# Fitting a minibinder to an acidic face of a ferritin-like protein

How do you grip a surface crowded with carboxylates? This site, on a ferritin-like domain-containing protein from Acetobacteraceae, is mostly helical and rich in glutamate and aspartate. Water already solvates these groups well, so a binder must compensate for the water it displaces. Every structure and binding outcome here comes from computation rather than measurement.

Target sequence: MASDIRDLLTMELQDTYSAETQILDALPQMIDATTNPKLKQAFQEHLQVTQRQVERLETVCQQLGIEPEGETCNAMEGLVEESEEIIDELDRGPVLDAALIGAAQKVEHYEMAAYGTLTAMLKSMGETKAADLLAQTLKEEKDTDELLTQIAESEVNPAALGQQPANDQAGGSRGAA

Starting minibinder, 63 residues: NLAEYRAKLQAAEDTYIAAVLAVLAEAERDGLSPEQTSRKKRLAEISKENAVQRINRRYERKQ

Folding the sequences together gives this model.
């Protein structure tokens, strides 16, 4: 059990590393399930961003003499499992796309909390180099969250509500719901 | 059902094997150090462990 701030930092770095590896595993399935092209591209780009974030965490851990593997992040396991259930239960289309944005934004907000906490702790401990590296990840997660909101509002939610350009009634039928 | 569960586990194993082979090919092609190779193989192992844990939890909840 953590008994001081350095033990807590180690536990939180390890928790975040587990979360990132779980996100890497989930993104290909989410990409495959997505039908909106902008959303699919956003997930594809985030997969590559997340790969670099795992490497960045490994670099930070090496600089601090900390082993990046620890116990599984239970929170992320739950979030990933919910996204898998959504994919299995909803038909492909704009409603599933909307649900995937919601699932992805929960993931992003978990990560913003985690990296915000890590960055603040590292700064307080005088680990400025490590803090700057993880602040880059924090910014990347914030940017992704904002992008997902933009896609939801401009394309995915209107499509799920049946709101589209006048001539978007072609054979790829939306559900009447 | 049990057949779908077993198929998902096999797919996770197949994905893992493919990932390890890709790491080994990269190591030979690009001259990865033993440490770099070991780390990339460990990430493939973690990915399989994550997938298997979720497959198992999902199956158990449906029982």
């Amino acid at each position: 059990m953590a008994s001081d701030i350095r033990d807590l930092l180690t536990m939180e770095l390890q928790d975040t590393y587990s979360a990132e590896t779980q996100i890497l595993d989930a993104l290909p399935q989410m990409i495959d399930a997505t039908t909106n092209p902008k959303l699919k591209q956003a997930f594809q780009e985030h997969l590559q961003v997340t790969q670099r974030q795992v490497e960045r965490l490994e670099t930070v851990c090496q600089q601090l003499g900390i082993e990046p593997e620890g116990e599984t992040c239970n929170a992320m396991e739950g979030l990933v499992e919910e996204s898998e259930e959504i994919i299995d239960e909803l038909d492909r289309g704009p409603v599933l796309d909307a649900a995937l944005i919601g699932a992805a934004q929960k993931v992003e907000h978990y990560e913003m909390a985690a990296y915000g906490t890590l960055t603040a702790m590292l700064k307080s401990m005088g680990e400025t180099k490590a803090a700057d590296l993880l602040a880059q990840t924090l910014k990347e997660e914030k940017d992704t969250d904002e992008l997902l909101t933009q896609i939801a509002e401009s394309e995915v939610n209107p499509a799920a509500l049946g709101q589209q350009p006048a001539n978007d009634q072609a054979g790829g039928s939306r559900g009447a719901a | 059902n049990l057949a779908e569960y077993r198929a998902k586990l096999q797919a996770a194993e197949d994905t893992y094997i493919a990932a390890v082979l890709a790491v080994l090919a990269e190591a030979e092609r690009d001259g990865l150090s033993p440490e770099q190779t070991s780390r990339k193989k460990r990430l493939a192992e973690i990915s399989k462990e994550n997938a298997v844990q979720r497959i198992n939890r999902r199956y158990e909840r449906k029982q």

The binder meets the site with its second helix. Each trial alters the working design, meaning the best design so far. Target residues are labelled as such, and all others belong to the binder.

## Trial 1: R39G

Arg39 forms a salt bridge with target Glu58. If R39G is tested, it should come out behind the working design.

The variant has no reliable bound structure. Glycine removes the charge and makes a helix more flexible, and either could contribute. Arg39 stays.

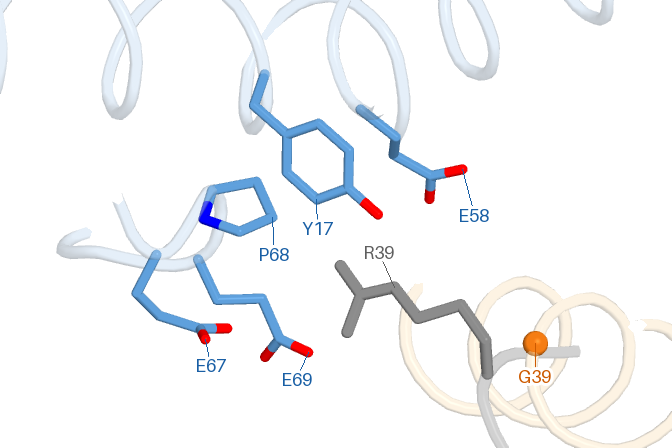
R39G near target Glu58 and Glu67, with the old side chain gray, the new residue orange and target residues blue. These views use one predicted model apiece and draw its polar contacts as dashes; the text goes by what most predictions agree on, which may be fewer bonds.

## Trial 2: L43A/S47E/R57K

Leu43 grazes target Tyr17, Thr21, Val54 and Glu58. Ser47 hydrogen-bonds to target Asp25, and Arg57 pairs with target Glu77 and Glu81. The predicted interaction of the L43A/S47E/R57K variant loses much strength against the working design.

Its placement is uncertain, and it is dropped. Glu47 may repel target Asp25, but that cannot be separated from the effects of shortening the other side chains.

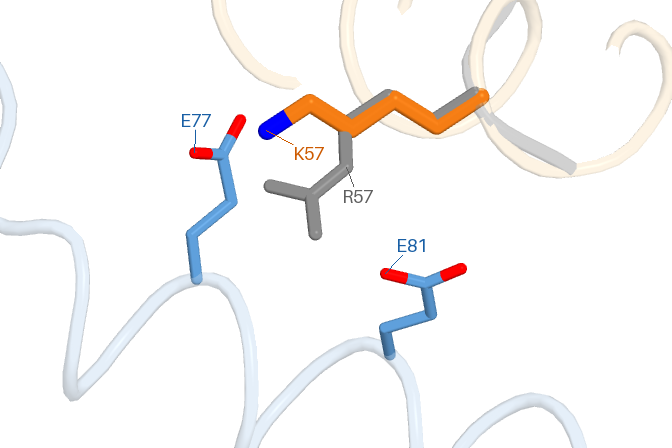
R57K beside target Glu77 and Glu81, overlaid on the earlier design's pose.

## Trial 3: R39A

Alanine now replaces Arg39, the partner of target Glu58. Where R39A is made, the binder's predicted affinity slips, so arginine remains.

No dependable complex emerges. Alanine favors helices, however, so the shared setback with glycine points toward the missing arginine side chain more than toward flexibility.

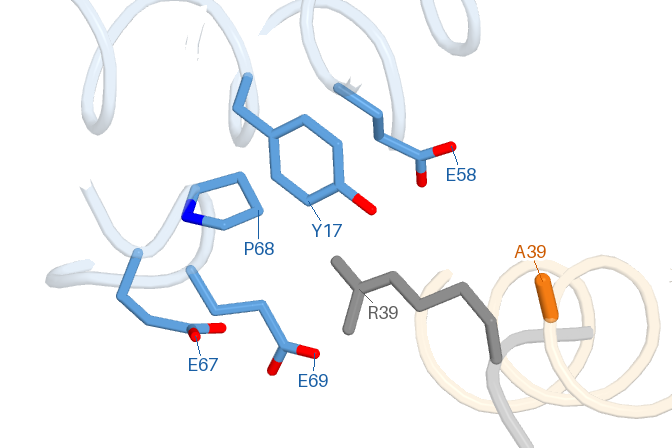
R39A near target Tyr17, Glu58 and Glu67.

## Trial 4: N50G/R54P

Asn50 hydrogen-bonds to target Thr21 and Asp25, while Arg54 rests on target Val80 and pairs with target Glu84. Engineered into the working design, N50G/R54P is expected to loosen binding.

The new contacts are unresolved, and the pair is discarded. Besides removing polar groups, both mutations could destabilize the helix, especially proline, which lacks a backbone amide hydrogen.

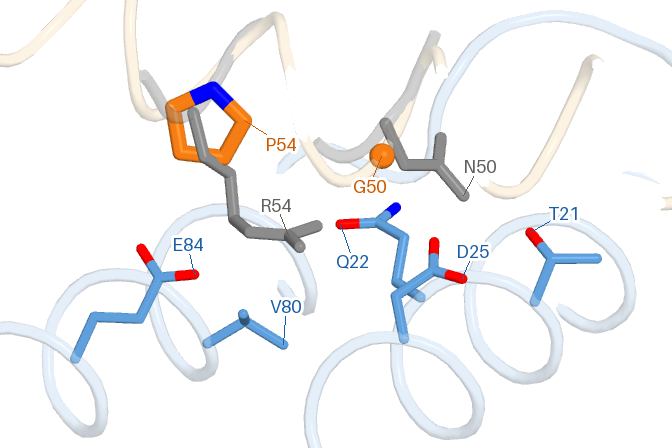
N50G/R54P overlaid on the earlier design's pose, near target Thr21, Asp25, Val80 and Glu84.

## Trial 5: S47K/R57D

Ser47 contacts target Asp25, and Arg57 bridges target Glu77 and Glu81. If S47K/R57D is tested, it should finish far behind the working design.

The variant cannot be placed reliably and is set aside. Lys47 might suit its acidic neighbor, so the likelier culprit is Asp57, which would turn attraction into repulsion.

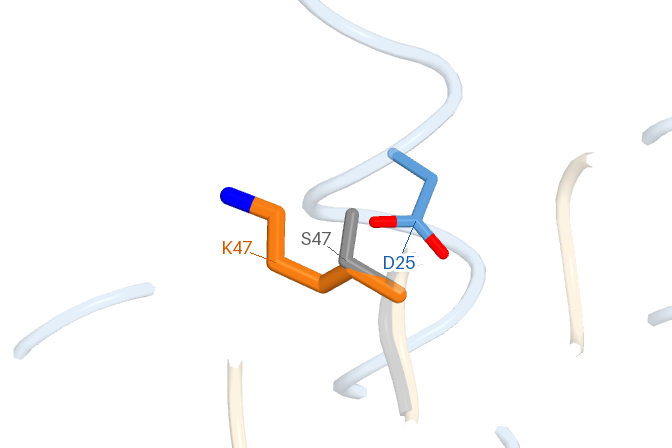
S47K beside target Asp25, overlaid on the earlier design's pose.

## Trial 6: Q53R

Gln53 only brushes target Thr72 and Glu77. The modelled interaction of the Q53R variant gains strength over the working design.

Arg53 settles against both residues and forms a salt bridge with target Glu77. Its greater reach and positive charge probably turn a marginal contact into a useful one. Q53R is carried forward.

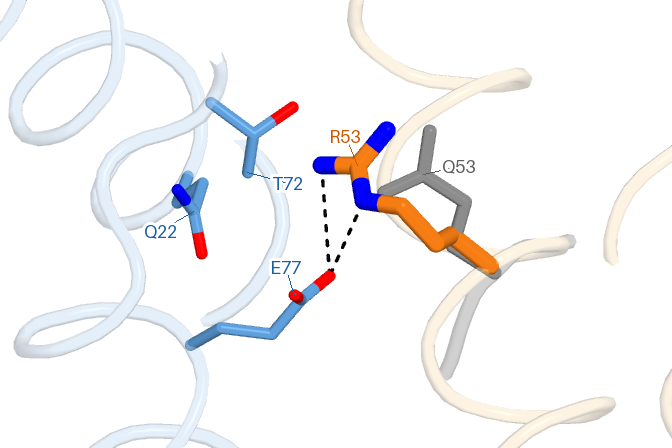
Q53R among target Gln22, Thr72 and Glu77.

## Trial 7: S47D/R57N

In the updated design, Ser47 skims target Asp25 and Arg57 pairs with target Glu81. Where S47D/R57N is made, predicted affinity falls steeply.

With no trustworthy complex to inspect, we can only suspect that Asp47 repels the nearby carboxylate while neutral Asn57 gives up an ion pair. Neither is kept.

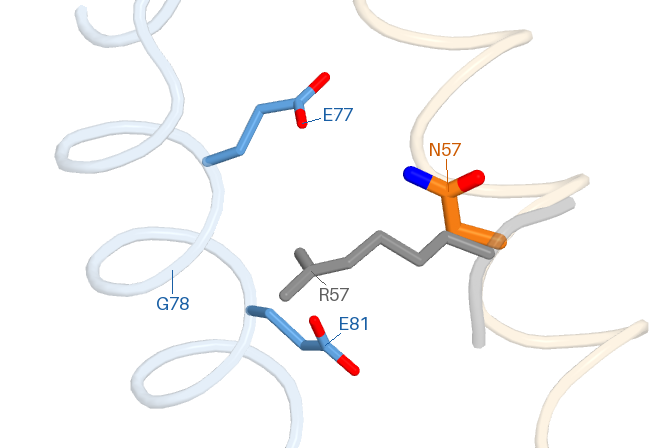
R57N near target Glu77, Gly78 and Glu81.

## Trial 8: R42G/A51E/R53I

Arg42 pairs with target Glu69, Ala51 lightly contacts target Asp25, and Arg53 engages target Thr72 and Glu77. Built into the working design, R42G/A51E/R53I is predicted to loosen binding greatly.

The bound arrangement is unclear. Each mutation makes the binder more negative against an acidic surface, so all may contribute. The set is dropped.

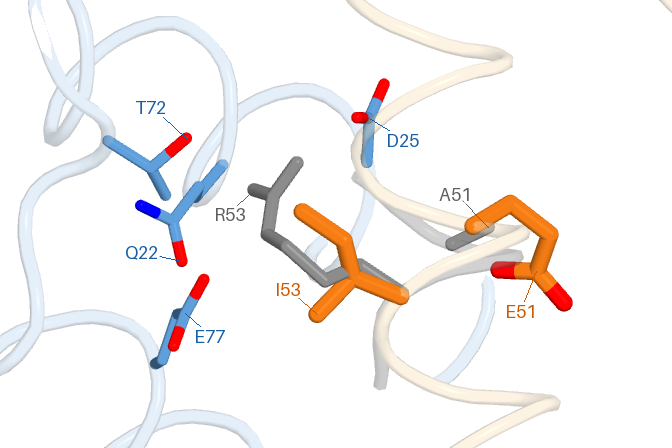
A51E and R53I near target Asp25, Thr72 and Glu77.

## Trial 9: R42L

Here Arg42, the partner of target loop residue Glu69, changes alone. If R42L is tested, it should trail the working design by a wide margin.

Leu42 hardly reaches that glutamate, which now lies close to the binder's own Glu49. Arginine probably both attracts the loop and offsets this repulsion. New packing by Arg58 on target Asp88 and Arg61 on target Glu81 does not compensate, and Arg42 stays.

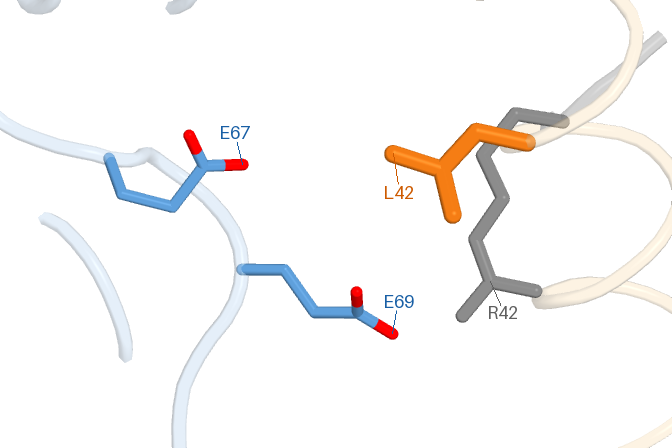
R42L beside target Glu67 and Glu69.

## Trial 10: S47R/R58K

Ser47 grazes target Asp25, while Arg58 lies against target Glu85 and pairs with target Asp88. The computed interaction of the S47R/R58K variant keeps roughly the strength of the working design.

Arg47 meets target Leu24 and forms a salt bridge with target Asp25, and Leu43 settles onto target Thr21. Lys58 retains the ion pair but loses the packing. Gains and losses may cancel, and the working design is unchanged.

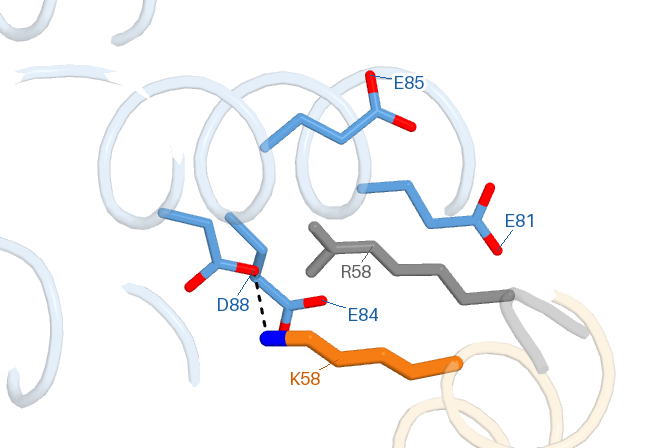
R58K near target Glu84, Glu85 and Asp88.

## Trial 11: S47V/A51R

Ser47 and Ala51 both make only glancing contact with target Asp25. Where S47V/A51R is made, the binder's predicted affinity climbs.

Both new side chains press against that aspartate, and Arg51 forms a salt bridge with it. Leu43 gains packing on target Thr21, although Arg39 loses its bridge to target Glu58. Closer fit and complementary charge plausibly help, but neither mutation can be credited alone. Both are carried forward.

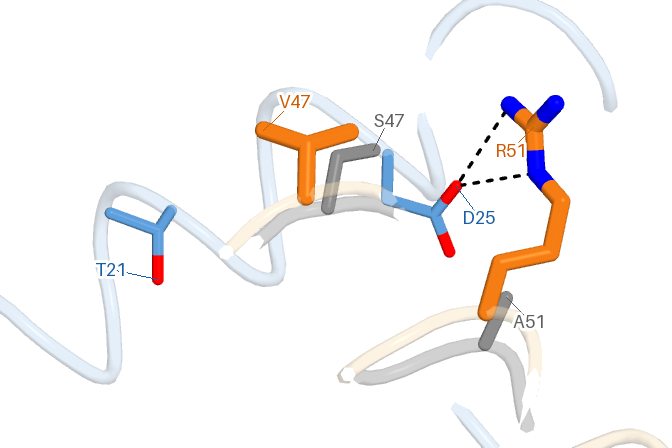
S47V/A51R beside target Thr21 and Asp25.

## Trial 12: R6L/S38A/R54L

Arg6, on the first helix, and Ser38 have no lasting target contact. Arg54 lies on target Val80 and now pairs with target Asp25 and Glu84. Engineered into the working design, R6L/S38A/R54L is predicted to tighten binding.

Leu54 keeps the nonpolar contact with target Val80. Arg51 picks up the bridge to target Glu84, Arg58 gains packing on target Glu84 and Glu85, and Arg39 loses a bridge to target Glu67. Leucine may suit this spot because a neighbor takes over the charge pairing, though Leu6 and Ala38 could also help by stabilizing the fold. All three are kept.

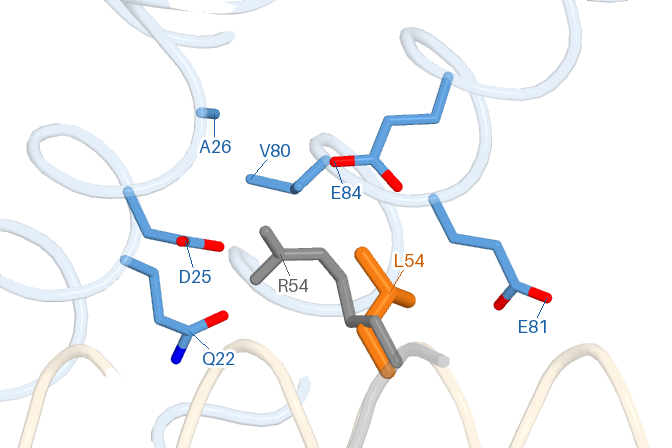
R54L near target Asp25, Val80 and Glu84.

## Trial 13: E35D

Glu35, early in the second helix, makes no persistent contact with the target. If E35D is tested, it should come out about level with the working design.

Asp35 is similarly unengaged and carries the same charge, which probably explains the tolerance. Glu35 is retained.

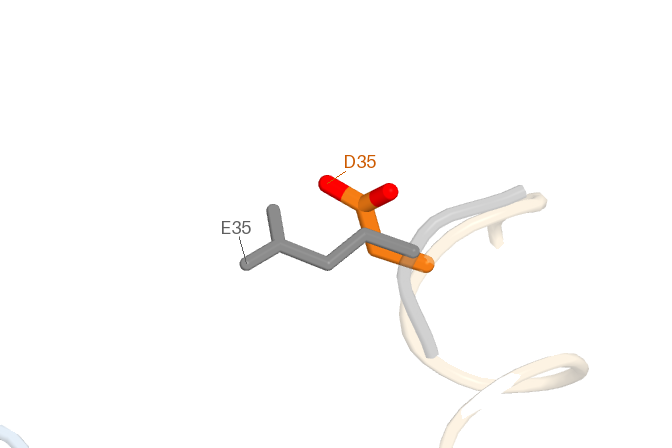
E35D, with no target residue near enough to be drawn.

## Trial 14: R39H/R51V

In the current model, Arg39 again pairs with target Glu58, and Arg51 bridges target Asp25 and Glu84. The predicted interaction of the R39H/R51V variant is far weaker than that of the working design.

His39 hydrogen-bonds to target Glu58 and Val51 rests on target Asp25, but their salt bridges are gone. Asn50 also loses its hydrogen bond to the backbone of target Thr21. Contact without charge pairing seems insufficient, although the cost cannot be divided between the mutations. Both arginines stay.

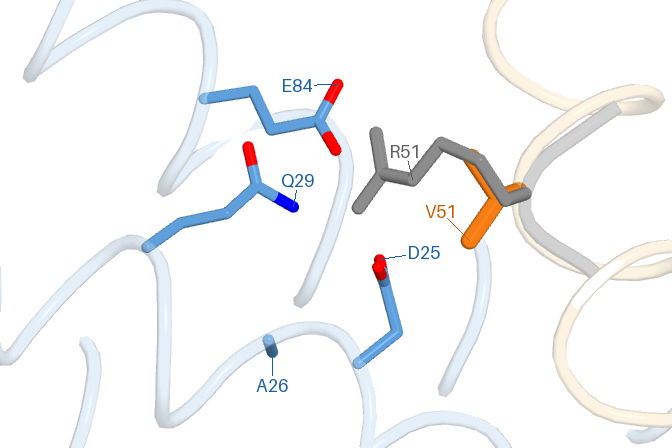
R51V near target Asp25, Gln29 and Glu84.

## Trial 15: L43I/R53T/R57Y

Leu43 nestles against target Thr21, Leu24 and Val54. Arg53 engages target Thr72 and Glu77, and Arg57 bridges target Glu77 and Glu81. Where L43I/R53T/R57Y is made, computed affinity drops sharply.

No clear binding geometry results, and the variant is discarded. Lost positive charge is a likely cause, though beta-branched isoleucine and threonine may also suit the helix less well.

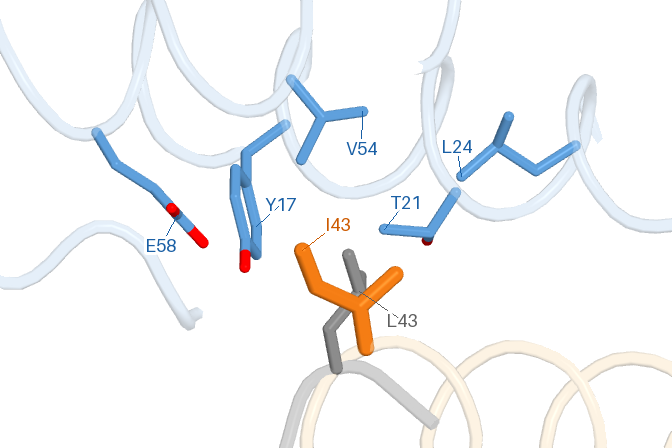
L43I among target Tyr17, Thr21, Leu24 and Val54.

## Trial 16: I46R/R61N

Ile46 sits against target Thr21 and Glu69, and Arg61 pairs with target Glu81 and Glu85. Introduced into the working design, I46R/R61N is expected to loosen binding severely.

Arg46 still contacts target Thr21, but neither packs against nor pairs with target Glu69. Asn61 offers only a hydrogen bond to target Glu81. Net charge is unchanged, suggesting that where a charge sits matters. Neither mutation is kept.

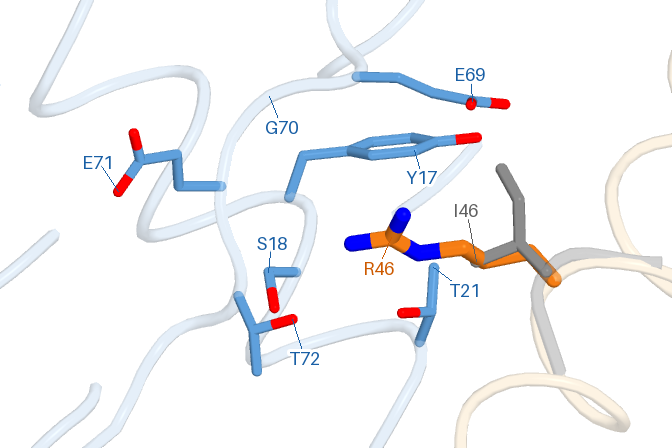
I46R near target Tyr17, Thr21 and Glu69.

## What this target wants from a binder

The best design carries R6L/S38A/S47V/A51R/Q53R/R54L. It is predicted to bind far better than the start, and its interface is modelled with confidence.

Final sequence: NLAEYLAKLQAAEDTYIAAVLAVLAEAERDGLSPEQTARKKRLAEIVKENRVRLINRRYERKQ

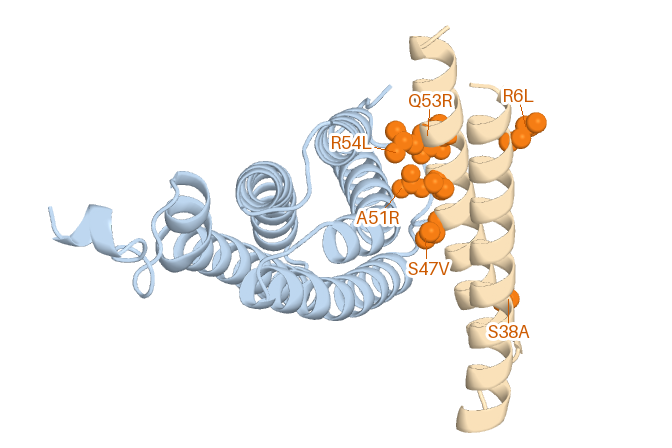
The final complex, with the target pale blue, the binder pale orange and side chains that differ from the start as orange spheres.

The predictions favor long, positive side chains positioned along one helix to meet particular carboxylates. At one end, Arg39, Lys40 and Arg42 pair with target Glu58, Glu55 and Glu69, respectively. In the middle, Arg51 spans target Asp25 and Glu84. Further along, Arg53, Arg57 and Arg61 follow the ridge of target Glu77, Glu81 and Glu85, while Arg58 reaches target Asp88. Single mutations support arginine at binder positions 39, 42 and 53, whereas the other assignments rest on combined mutations or modelled contacts alone.

Between these charges, the predictions favor close-fitting neutral residues. Leu43, Ile46 and Val47 cover the patch around target Thr21 and Leu24, Leu54 meets target Val80, and Asn50 hydrogen-bonds to target Thr21.

They argue against acidic residues at binder positions 47, 51 and 57, against glycine or proline in the contact helix, and against removing an arginine whose partners no neighbor takes over. Extra positive charge appears most useful where it reaches a carboxylate without sacrificing packing.